# Shaping an antibody interface against an ArsC family reductase

Target, an ArsC family reductase: MTYVLYGIKACDTMKKARTWLDEHKVAYDFHDYKAVGIDREHLRRWCAEHGWQTVLNRAGTTFRKLDEAQKADLDEAKAIELMLAQPSMIKRPVLELGGRTLVGFKPDAYAAALA

Starting antibody Fv: VH: EVKLHQSGAELVNPGASVKISCKAPGYTINAALTEWVKQRPGHGLEWIGEIDPNDGDTNYNEKFKDKATFTADTSSNTAYMQLSSLTSDDSAVYYCAKAGFLYWGQGTTVTVSS VL: DIELTQSPSSMYASLGERVTITCKASQDIYRDLNWFQQKPGKSPKTLIYHSHKLKDGVPSRFSGSGSGQDYSLIISSLEFEDMGIYYCLQTRDSPLTFGGGTKLELK

Folding the sequences together gives this model.
Amino acid sequence: MTYVLYGIKACDTMKKARTWLDEHKVAYDFHDYKAVGIDREHLRRWCAEHGWQTVLNRAGTTFRKLDEAQKADLDEAKAIELMLAQPSMIKRPVLELGGRTLVGFKPDAYAAALA
Amino acid sequence: EVKLHQSGAELVNPGASVKISCKAPGYTINAALTEWVKQRPGHGLEWIGEIDPNDGDTNYNEKFKDKATFTADTSSNTAYMQLSSLTSDDSAVYYCAKAGFLYWGQGTTVTVSS
Amino acid sequence: DIELTQSPSSMYASLGERVTITCKASQDIYRDLNWFQQKPGKSPKTLIYHSHKLKDGVPSRFSGSGSGQDYSLIISSLEFEDMGIYYCLQTRDSPLTFGGGTKLELK
């Protein structure tokens, strides 16, 4: 079983998540979706599991700088297109556990899922 | 296999500039960082830096920050590296790579005449 | 900068032999390591990413392993087309750095 951690390498929340996984001896592969990219299928699955409102990071500056037309009448399809165009708008980290995913880093959630 | 297409070989004078292009096919690959690599005999492979085509953000190896300038044109799915103030030390094969180095260009030979 | 030291720098091996090439990092790189093959006059070709994952289309005789600072590329049974130079690359920290290469020649 191979866990995959998705996110952006140069991010404080990512450093915290990677440090937690490393200290707890959890084996994982790191997928930097800024460096490597991300495909529509991954985004579709994450949105199906958690809802696009959870997966799309609307609190960050990248989203806030979008034109009002781009932000209007958001739905899953539009959210996926935004995230494909600018992966920094994907909430990070996303941890795939071989059948489910965790969105965001919360130590308690990681401990509960990986203990 | 997905291949990146680089511009052709360059023969240039010392002090000149050259601009190398790297065109990516496919939509998903186009969004990933473009990496630039130098190869000279006796010096192995050296990472020059990278550019994010989506926002133009760059990260240069300090060794090359005064030598290389990256740009990208999303409408043509093409990244560029300009090398300036060329000397004989800049004679090398230059590669682009994308998607975490999963895909490479064919290389562009730059020869700085004496 | 993270330094990668490849061993050996060159070697001879026979067809069918098991070949192991090593890459040692100056600090932990947490399996953020790629392996490449380069033949004369050609661009590098990716074999392994995330230290252990085989790129699609690469023969299954290639495998990678390791963690922390110590990584290996293994060719389970050497074939003639496997001659060339092999490089490792770490992607953990900027600047990204390559190993010095391992030249593999037929005995």

The site spanned helices, a strand and a loop of the target. In the starting design, the heavy chain lay against the helical residues Lys34, Ala35 and Val36, with CDR-H2 aspartates gathered around the lysine. The light chain met Arg18 and Asp22 on another helix, Asp29 on the strand and Lys9 in the loop. Numbering here is sequential along each chain.

All structures and binding outcomes were computational predictions, and none was measured. Each mutant was built from and compared with the working design, the best one up to that point.

## CDR-L3 and the Lys9 loop

The first mutant carried light-chain Ser94Asn, at a CDR-L3 serine that had no lasting contact with the target. It ranked higher and became the working design. Asn94 formed a hydrogen bond with target Lys9, probably because its amide reached farther than the short serine hydroxyl.

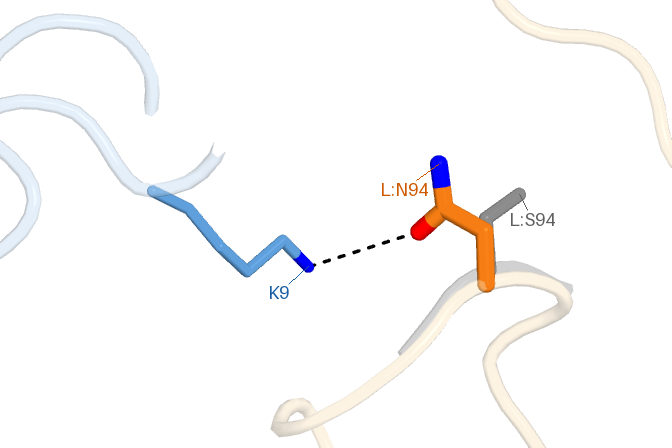
Light-chain Ser94Asn is shown beside target Lys9, with the old side chain in gray, the new one in orange and the target in blue. The close-ups each come from a single predicted structure, whose polar contacts are dashed; the text counts only contacts that most of the models share.

## CDR-H1 between Lys34 and Pro87

The next mutant combined heavy-chain Ala31Val and Leu33Ile with light-chain His50Gly and Arg92Lys. In CDR-H1, Ala31 had rested on target Pro87, while Leu33 had lain against target Lys34 and Ala35, bonding to them backbone to backbone. His50 had touched target Asp29 and hydrogen-bonded to the Phe30 backbone, and Arg92 had sat near the like charge of target Arg18.

This mutant ranked far lower and could not be placed reliably on the target. Branching close to the CDR-H1 backbone or loss of the histidine may have mattered, but the effects could not be separated.

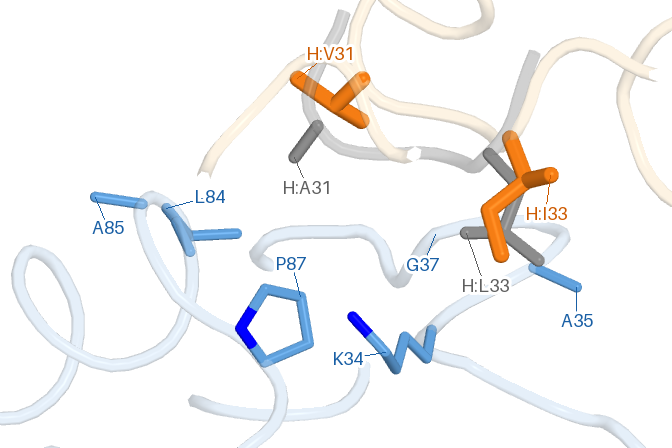
Heavy-chain Leu33Ile and Ala31Val are shown with target Lys34, Ala35 and Pro87.

Heavy-chain Ala31Thr and Leu33Arg altered the same CDR-H1 contacts, this time alongside heavy-chain Asp57Glu and Gly100Ser. In the working design, Asp57 only grazed target Lys34, as Gly100 did Ala35 and Val36. The combination was expected to reduce affinity greatly. No dependable binding arrangement emerged, leaving the responsible change unknown.

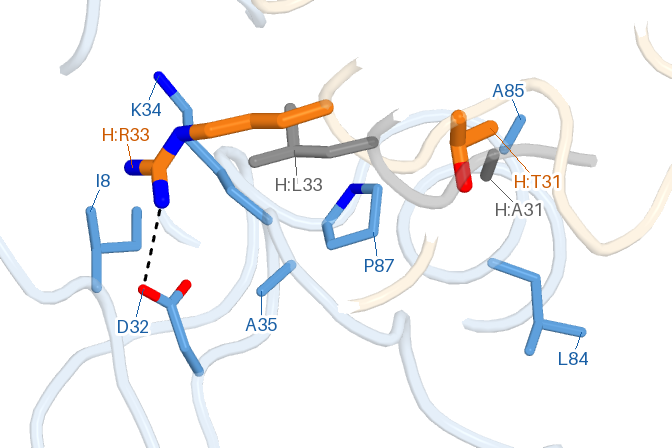
Heavy-chain Leu33Arg and Ala31Thr appear near target Asp32, Lys34, Ala35 and Pro87.

Heavy-chain Ala31Ile then changed only the alanine that lay on target Pro87. The mutant ranked far lower, with no trustworthy model of the complex. This single change suggested that the space beside the proline suited a methyl group much better than a larger, branched side chain.

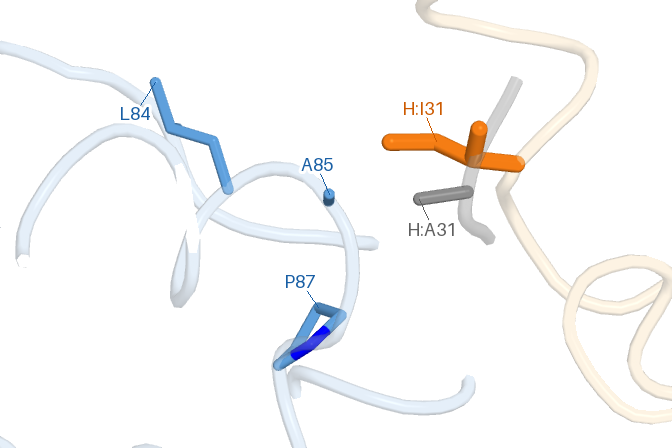
Heavy-chain Ala31Ile is drawn with target Leu84, Ala85 and Pro87.

## The light chain along the target strand

Light-chain Thr91Tyr replaced a CDR-L3 residue whose backbone hydrogen-bonded to target Lys9. Predicted affinity fell sharply, and the antibody's position became uncertain. The phenol ring may have shifted the loop, although the contacts offered no clear explanation.

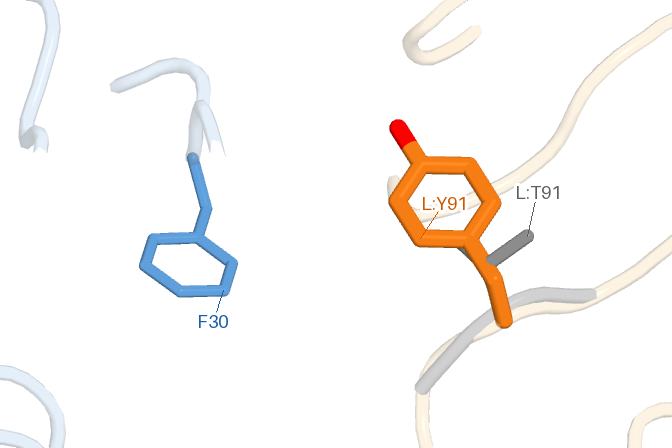
Light-chain Thr91Tyr, overlaid on the earlier design's pose, is shown beside target Phe30.

In CDR-L1, light-chain Arg31Trp replaced an arginine that formed a salt bridge with target Asp29. This mutant ranked lower. The tryptophan settled against target Ala27, and that nonpolar contact apparently did not make up for the missing charge pair.

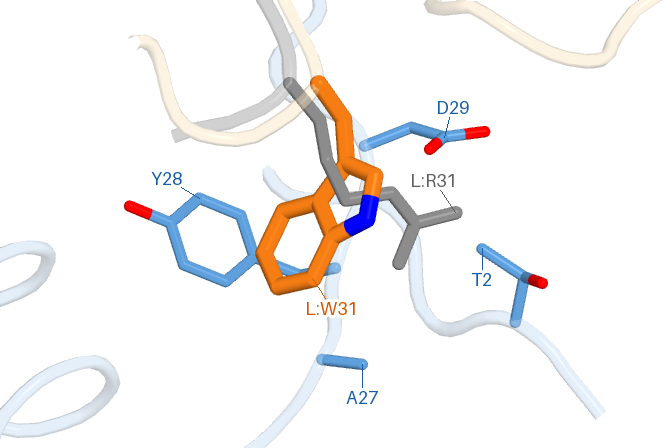
Light-chain Arg31Trp appears with target Thr2, Ala27, Tyr28 and Asp29.

## The helical patches and their neighbours

Heavy-chain Asn54Phe and Ala99Ile came together with light-chain Tyr30Arg and His50Tyr. Asn54 had hydrogen-bonded to the target Ala85 backbone and touched Gln86, and Ala99 had rested on target Val36. Tyr30 had lain against target Asp22, while His50 had engaged target Asp29 and the Phe30 backbone.

The mutant ranked far lower and yielded no convincing complex. Phenylalanine cannot supply asparagine's side-chain hydrogen bond, which was one possible cause among several.

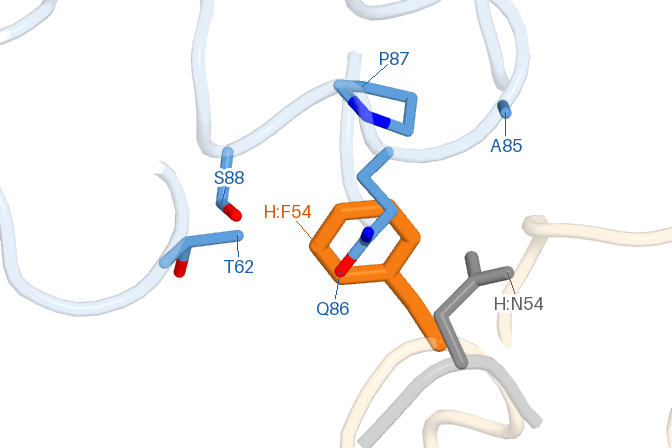
Heavy-chain Asn54Phe, overlaid on the earlier design's pose, is drawn with target Ala85, Gln86 and Pro87.

Another mutant joined heavy-chain Asp55Asn and Ala99Tyr to light-chain Tyr30Arg and Arg92Val. Asp55 had formed a salt bridge with target Lys34. Ala99 and Tyr30 had contacted target Val36 and Asp22 respectively, and Arg92 had stood close to target Arg18. The set was expected to enhance affinity, and all four changes entered the working design.

Light-chain Arg30 now formed a salt bridge with target Asp22. It also lay against target Arg18 and made a backbone hydrogen bond to it, despite their like charges. Light-chain Val92 brushed target Lys9, heavy-chain Tyr99 skimmed target Ala35 and Val36, and heavy-chain Asn55 held no steady contact. The new charge pair and reduced repulsion at position 92 plausibly outweighed the lost bridge to Lys34, though this mutant isolated neither.

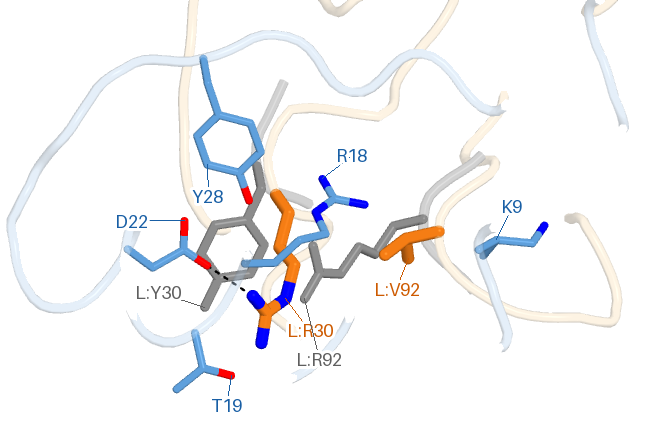
Light-chain Tyr30Arg and Arg92Val are shown with target Lys9, Arg18, Thr19 and Asp22.

Heavy-chain Tyr99Gly removed the CDR-H3 ring that lightly touched target Ala35 and Val36. The ranking was essentially unchanged, and Tyr99 stayed. Glycine made the same faint contacts, suggesting that the ring contributed little.

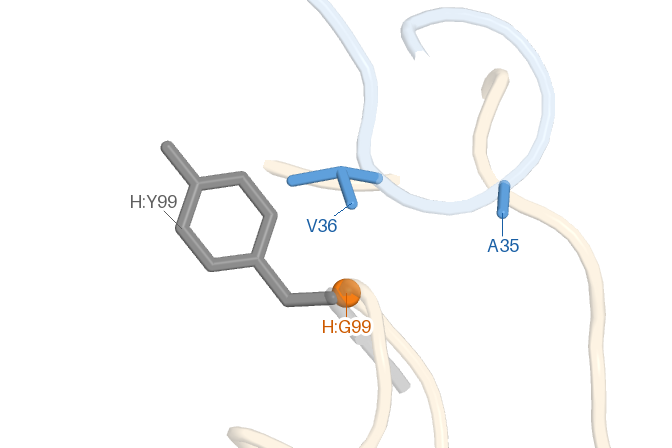
Heavy-chain Tyr99Gly appears beside target Ala35 and Val36.

Heavy-chain Leu33Ala shortened a residue that lay on target Lys34 and Ala35 and, at this stage, shared a backbone hydrogen bond with Ala35. Expected affinity remained about level, so Leu33 was kept. Alanine bonded to the Lys34 backbone instead, while the leucine's packing disappeared, as did that of heavy-chain Asp52 against Lys34. Backbone pairing therefore seemed more important here than side-chain bulk.

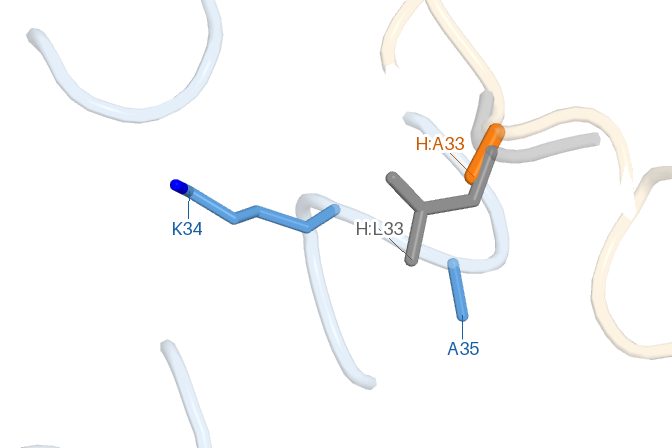
Heavy-chain Leu33Ala is drawn with target Lys34 and Ala35.

Light-chain Val92Arg restored the original arginine where valine had made glancing contact with target Lys9. The mutant ranked far lower and had no reliable docking position. Arginine had been accommodated in the starting design, so context probably mattered: with light-chain Arg30 now beside target Arg18, another positive charge may have been too much for this patch.

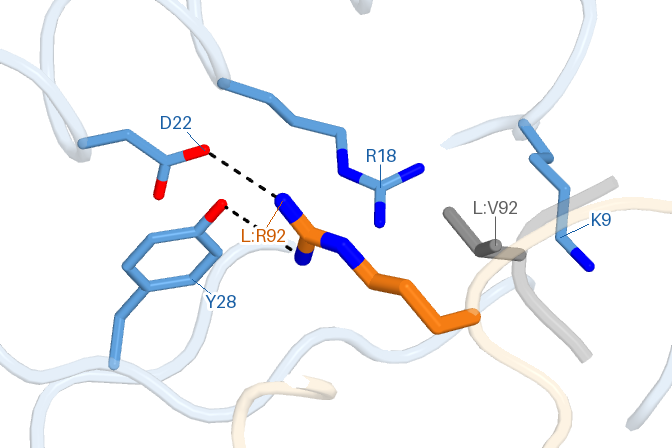
Light-chain Val92Arg is shown with target Lys9, Arg18, Asp22 and Tyr28.

In CDR-L2, light-chain His52Arg replaced a histidine that lay against target Asp29 and hydrogen-bonded to it. The change was expected to reduce affinity. Arg52 made a salt bridge with Asp29, but light-chain Arg30 lost its packing and backbone hydrogen bond with target Arg18. The longer side chain may have gained its charge pair at the expense of the fit elsewhere.

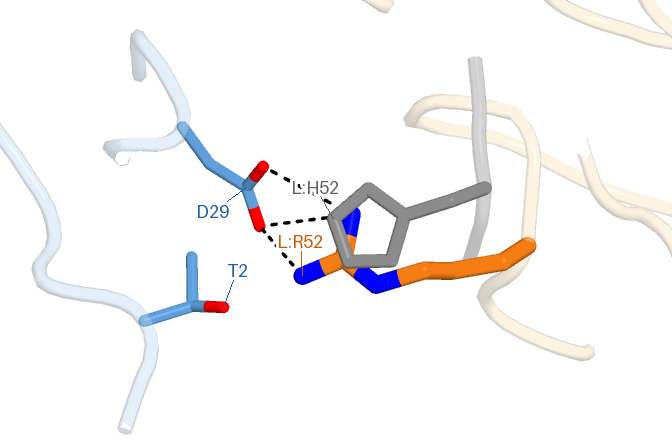
Light-chain His52Arg appears with target Thr2 and Asp29.

Heavy-chain Ala31Ser was then combined with light-chain Arg30Tyr, Val92Arg and Asn94Thr. Ala31 had contacted target Pro87, and Arg30 had engaged target Arg18 and Asp22. Val92 had grazed target Lys9, to which Asn94 was hydrogen-bonded. The mutant ranked far lower, without a credible bound structure. Losing the Asp22 bridge while returning a positive charge near Arg18 could have contributed, as could the other changes.

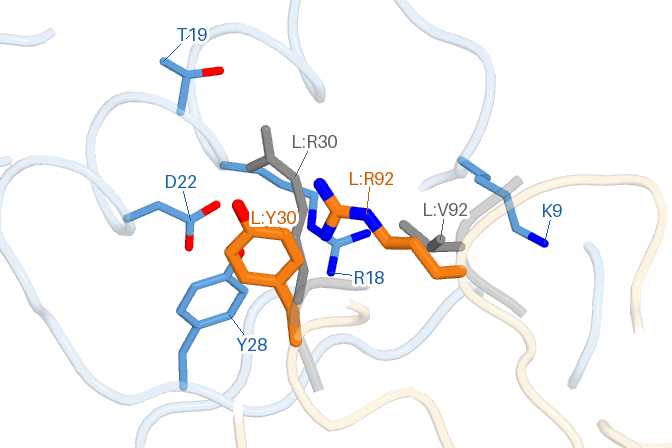
Light-chain Arg30Tyr and Val92Arg are drawn with target Lys9, Arg18, Thr19 and Asp22.

The following mutant carried heavy-chain Leu33Trp, Tyr99Ile and Gly100Lys with light-chain Arg30Gln. Leu33 had lain along target Lys34 and Ala35, Tyr99 and Gly100 had skimmed target Ala35 and Val36, and Arg30 had held target Arg18 and Asp22. A large drop in affinity was predicted, and the binding geometry was unresolved. Neutral glutamine could not preserve the salt bridge, and tryptophan or lysine may have crowded the helix, but no single cause was established.

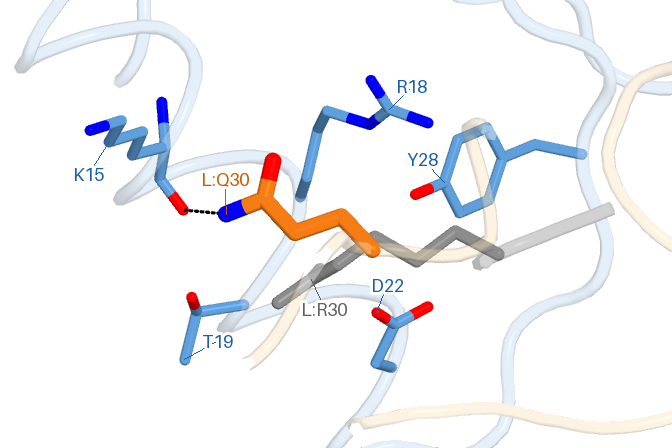
Light-chain Arg30Gln appears with target Lys15, Arg18, Thr19 and Asp22.

## Around Lys9, Phe30 and Asp29

Light-chain Leu96Asn changed a CDR-L3 leucine that only just reached target Lys9. The mutant ranked higher and became the working design. Asn96 hydrogen-bonded to the lysine, echoing Asn94. An amide oxygen can accept a hydrogen bond from lysine's ammonium group, which likely made it a better neighbour than a hydrocarbon.

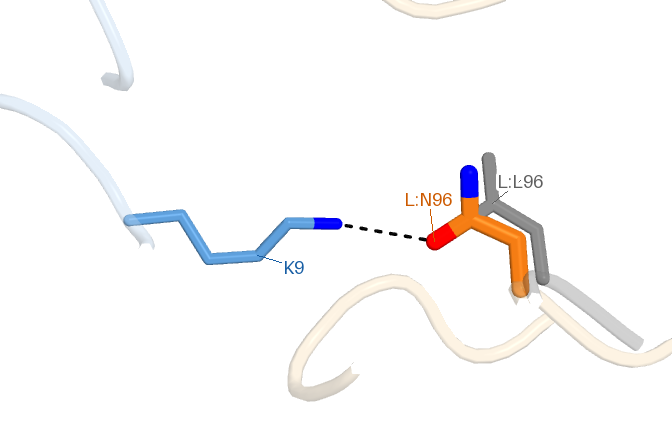
Light-chain Leu96Asn is shown beside target Lys9.

Heavy-chain Ile29Lys, Ala31Val and Asp57Trp were tested with light-chain Thr91Trp. Ile29 had no persistent target contact, Ala31 rested on target Pro87, and Asp57 now formed a salt bridge with target Lys34. The Thr91 backbone bonded to target Lys9. This mutant ranked lower.

Heavy-chain Lys29 approached the like charge of target Arg40. Val31 made only faint contact with target Lys34, Gly37 and Leu84, and Trp57 merely brushed Lys34. Light-chain Trp91 kept the backbone bond and, along with light-chain His50, gained packing against target Phe30, so a large ring could fit at position 91. However, light-chain Arg31 lost its links to target Asp29 and the Tyr28 backbone. Together, the losses apparently outweighed the added packing.

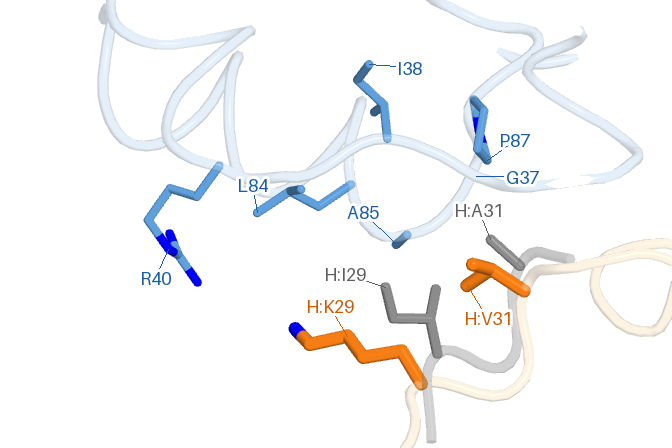
Heavy-chain Ala31Val and Ile29Lys are drawn with target Gly37, Arg40, Leu84 and Pro87.

Light-chain Lys53Trp replaced a CDR-L2 lysine that formed a salt bridge with target Asp29. It was expected to reduce affinity greatly. Tryptophan still hydrogen-bonded to Asp29, suggesting that a bulky neutral donor was a poor substitute for a flexible positive side chain.

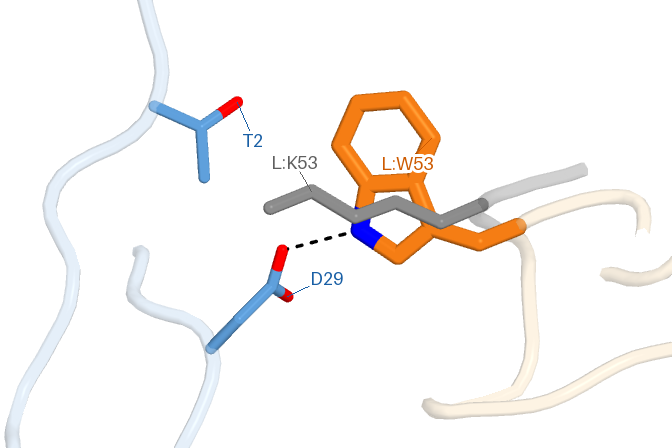
Light-chain Lys53Trp appears with target Thr2 and Asp29.

## The interface as a whole

The best design overall carried heavy-chain Asp55Asn and Ala99Tyr with light-chain Tyr30Arg, Arg92Val, Ser94Asn and Leu96Asn. It ranked far higher than the starting antibody, and its interface was predicted with confidence.

Final sequence: VH: EVKLHQSGAELVNPGASVKISCKAPGYTINAALTEWVKQRPGHGLEWIGEIDPNNGDTNYNEKFKDKATFTADTSSNTAYMQLSSLTSDDSAVYYCAKYGFLYWGQGTTVTVSS VL: DIELTQSPSSMYASLGERVTITCKASQDIRRDLNWFQQKPGKSPKTLIYHSHKLKDGVPSRFSGSGSGQDYSLIISSLEFEDMGIYYCLQTVDNPNTFGGGTKLELK

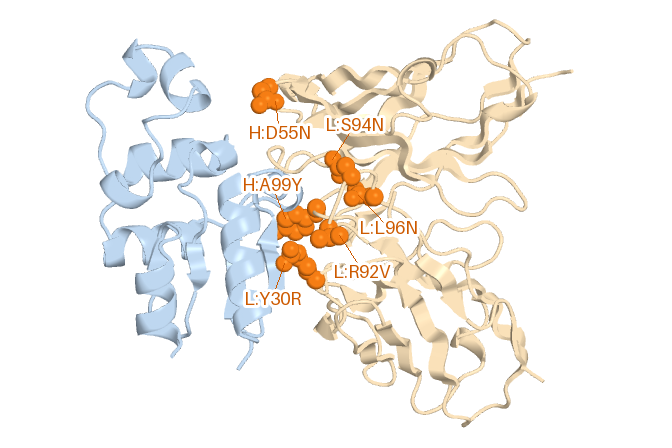
The whole final complex shows the target in pale blue and the antibody in pale orange, with side chains that differ from the start as orange spheres.

On the light chain, the predictions favored polar partners matched to the target's charges. Target Lys9 was best served by amides at positions 94 and 96, together with the backbone of Thr91. Target Asp29 preferred positive Arg31 and Lys53, with compact His52 and with His50 alongside. Arg30 paired with target Asp22 and hydrogen-bonded to Thr19 and the Arg18 backbone, while Asp32 answered the charge of target Arg18. In that setting, neutral valine was strongly favored over arginine at position 92.

On the heavy chain, the favored arrangement kept small alanines at 31 and 32 against target Pro87 and Val36, and the backbone of residue 33 against target Lys34 and Ala35. Acidic Asp52 and Asp57 paired with target Lys34, and Asn54 bonded to the target Ala85 backbone. Side chains at 33 and 99 could each be trimmed with little predicted effect.

The predictions argued against bulk at heavy-chain 31, tyrosine at light-chain 91, arginine at light-chain 52 or 92, and tryptophan in place of the positive partners of Asp29. Above all, they favored hydrogen bonds and charge pairs that could be added without disturbing the neighbouring contacts.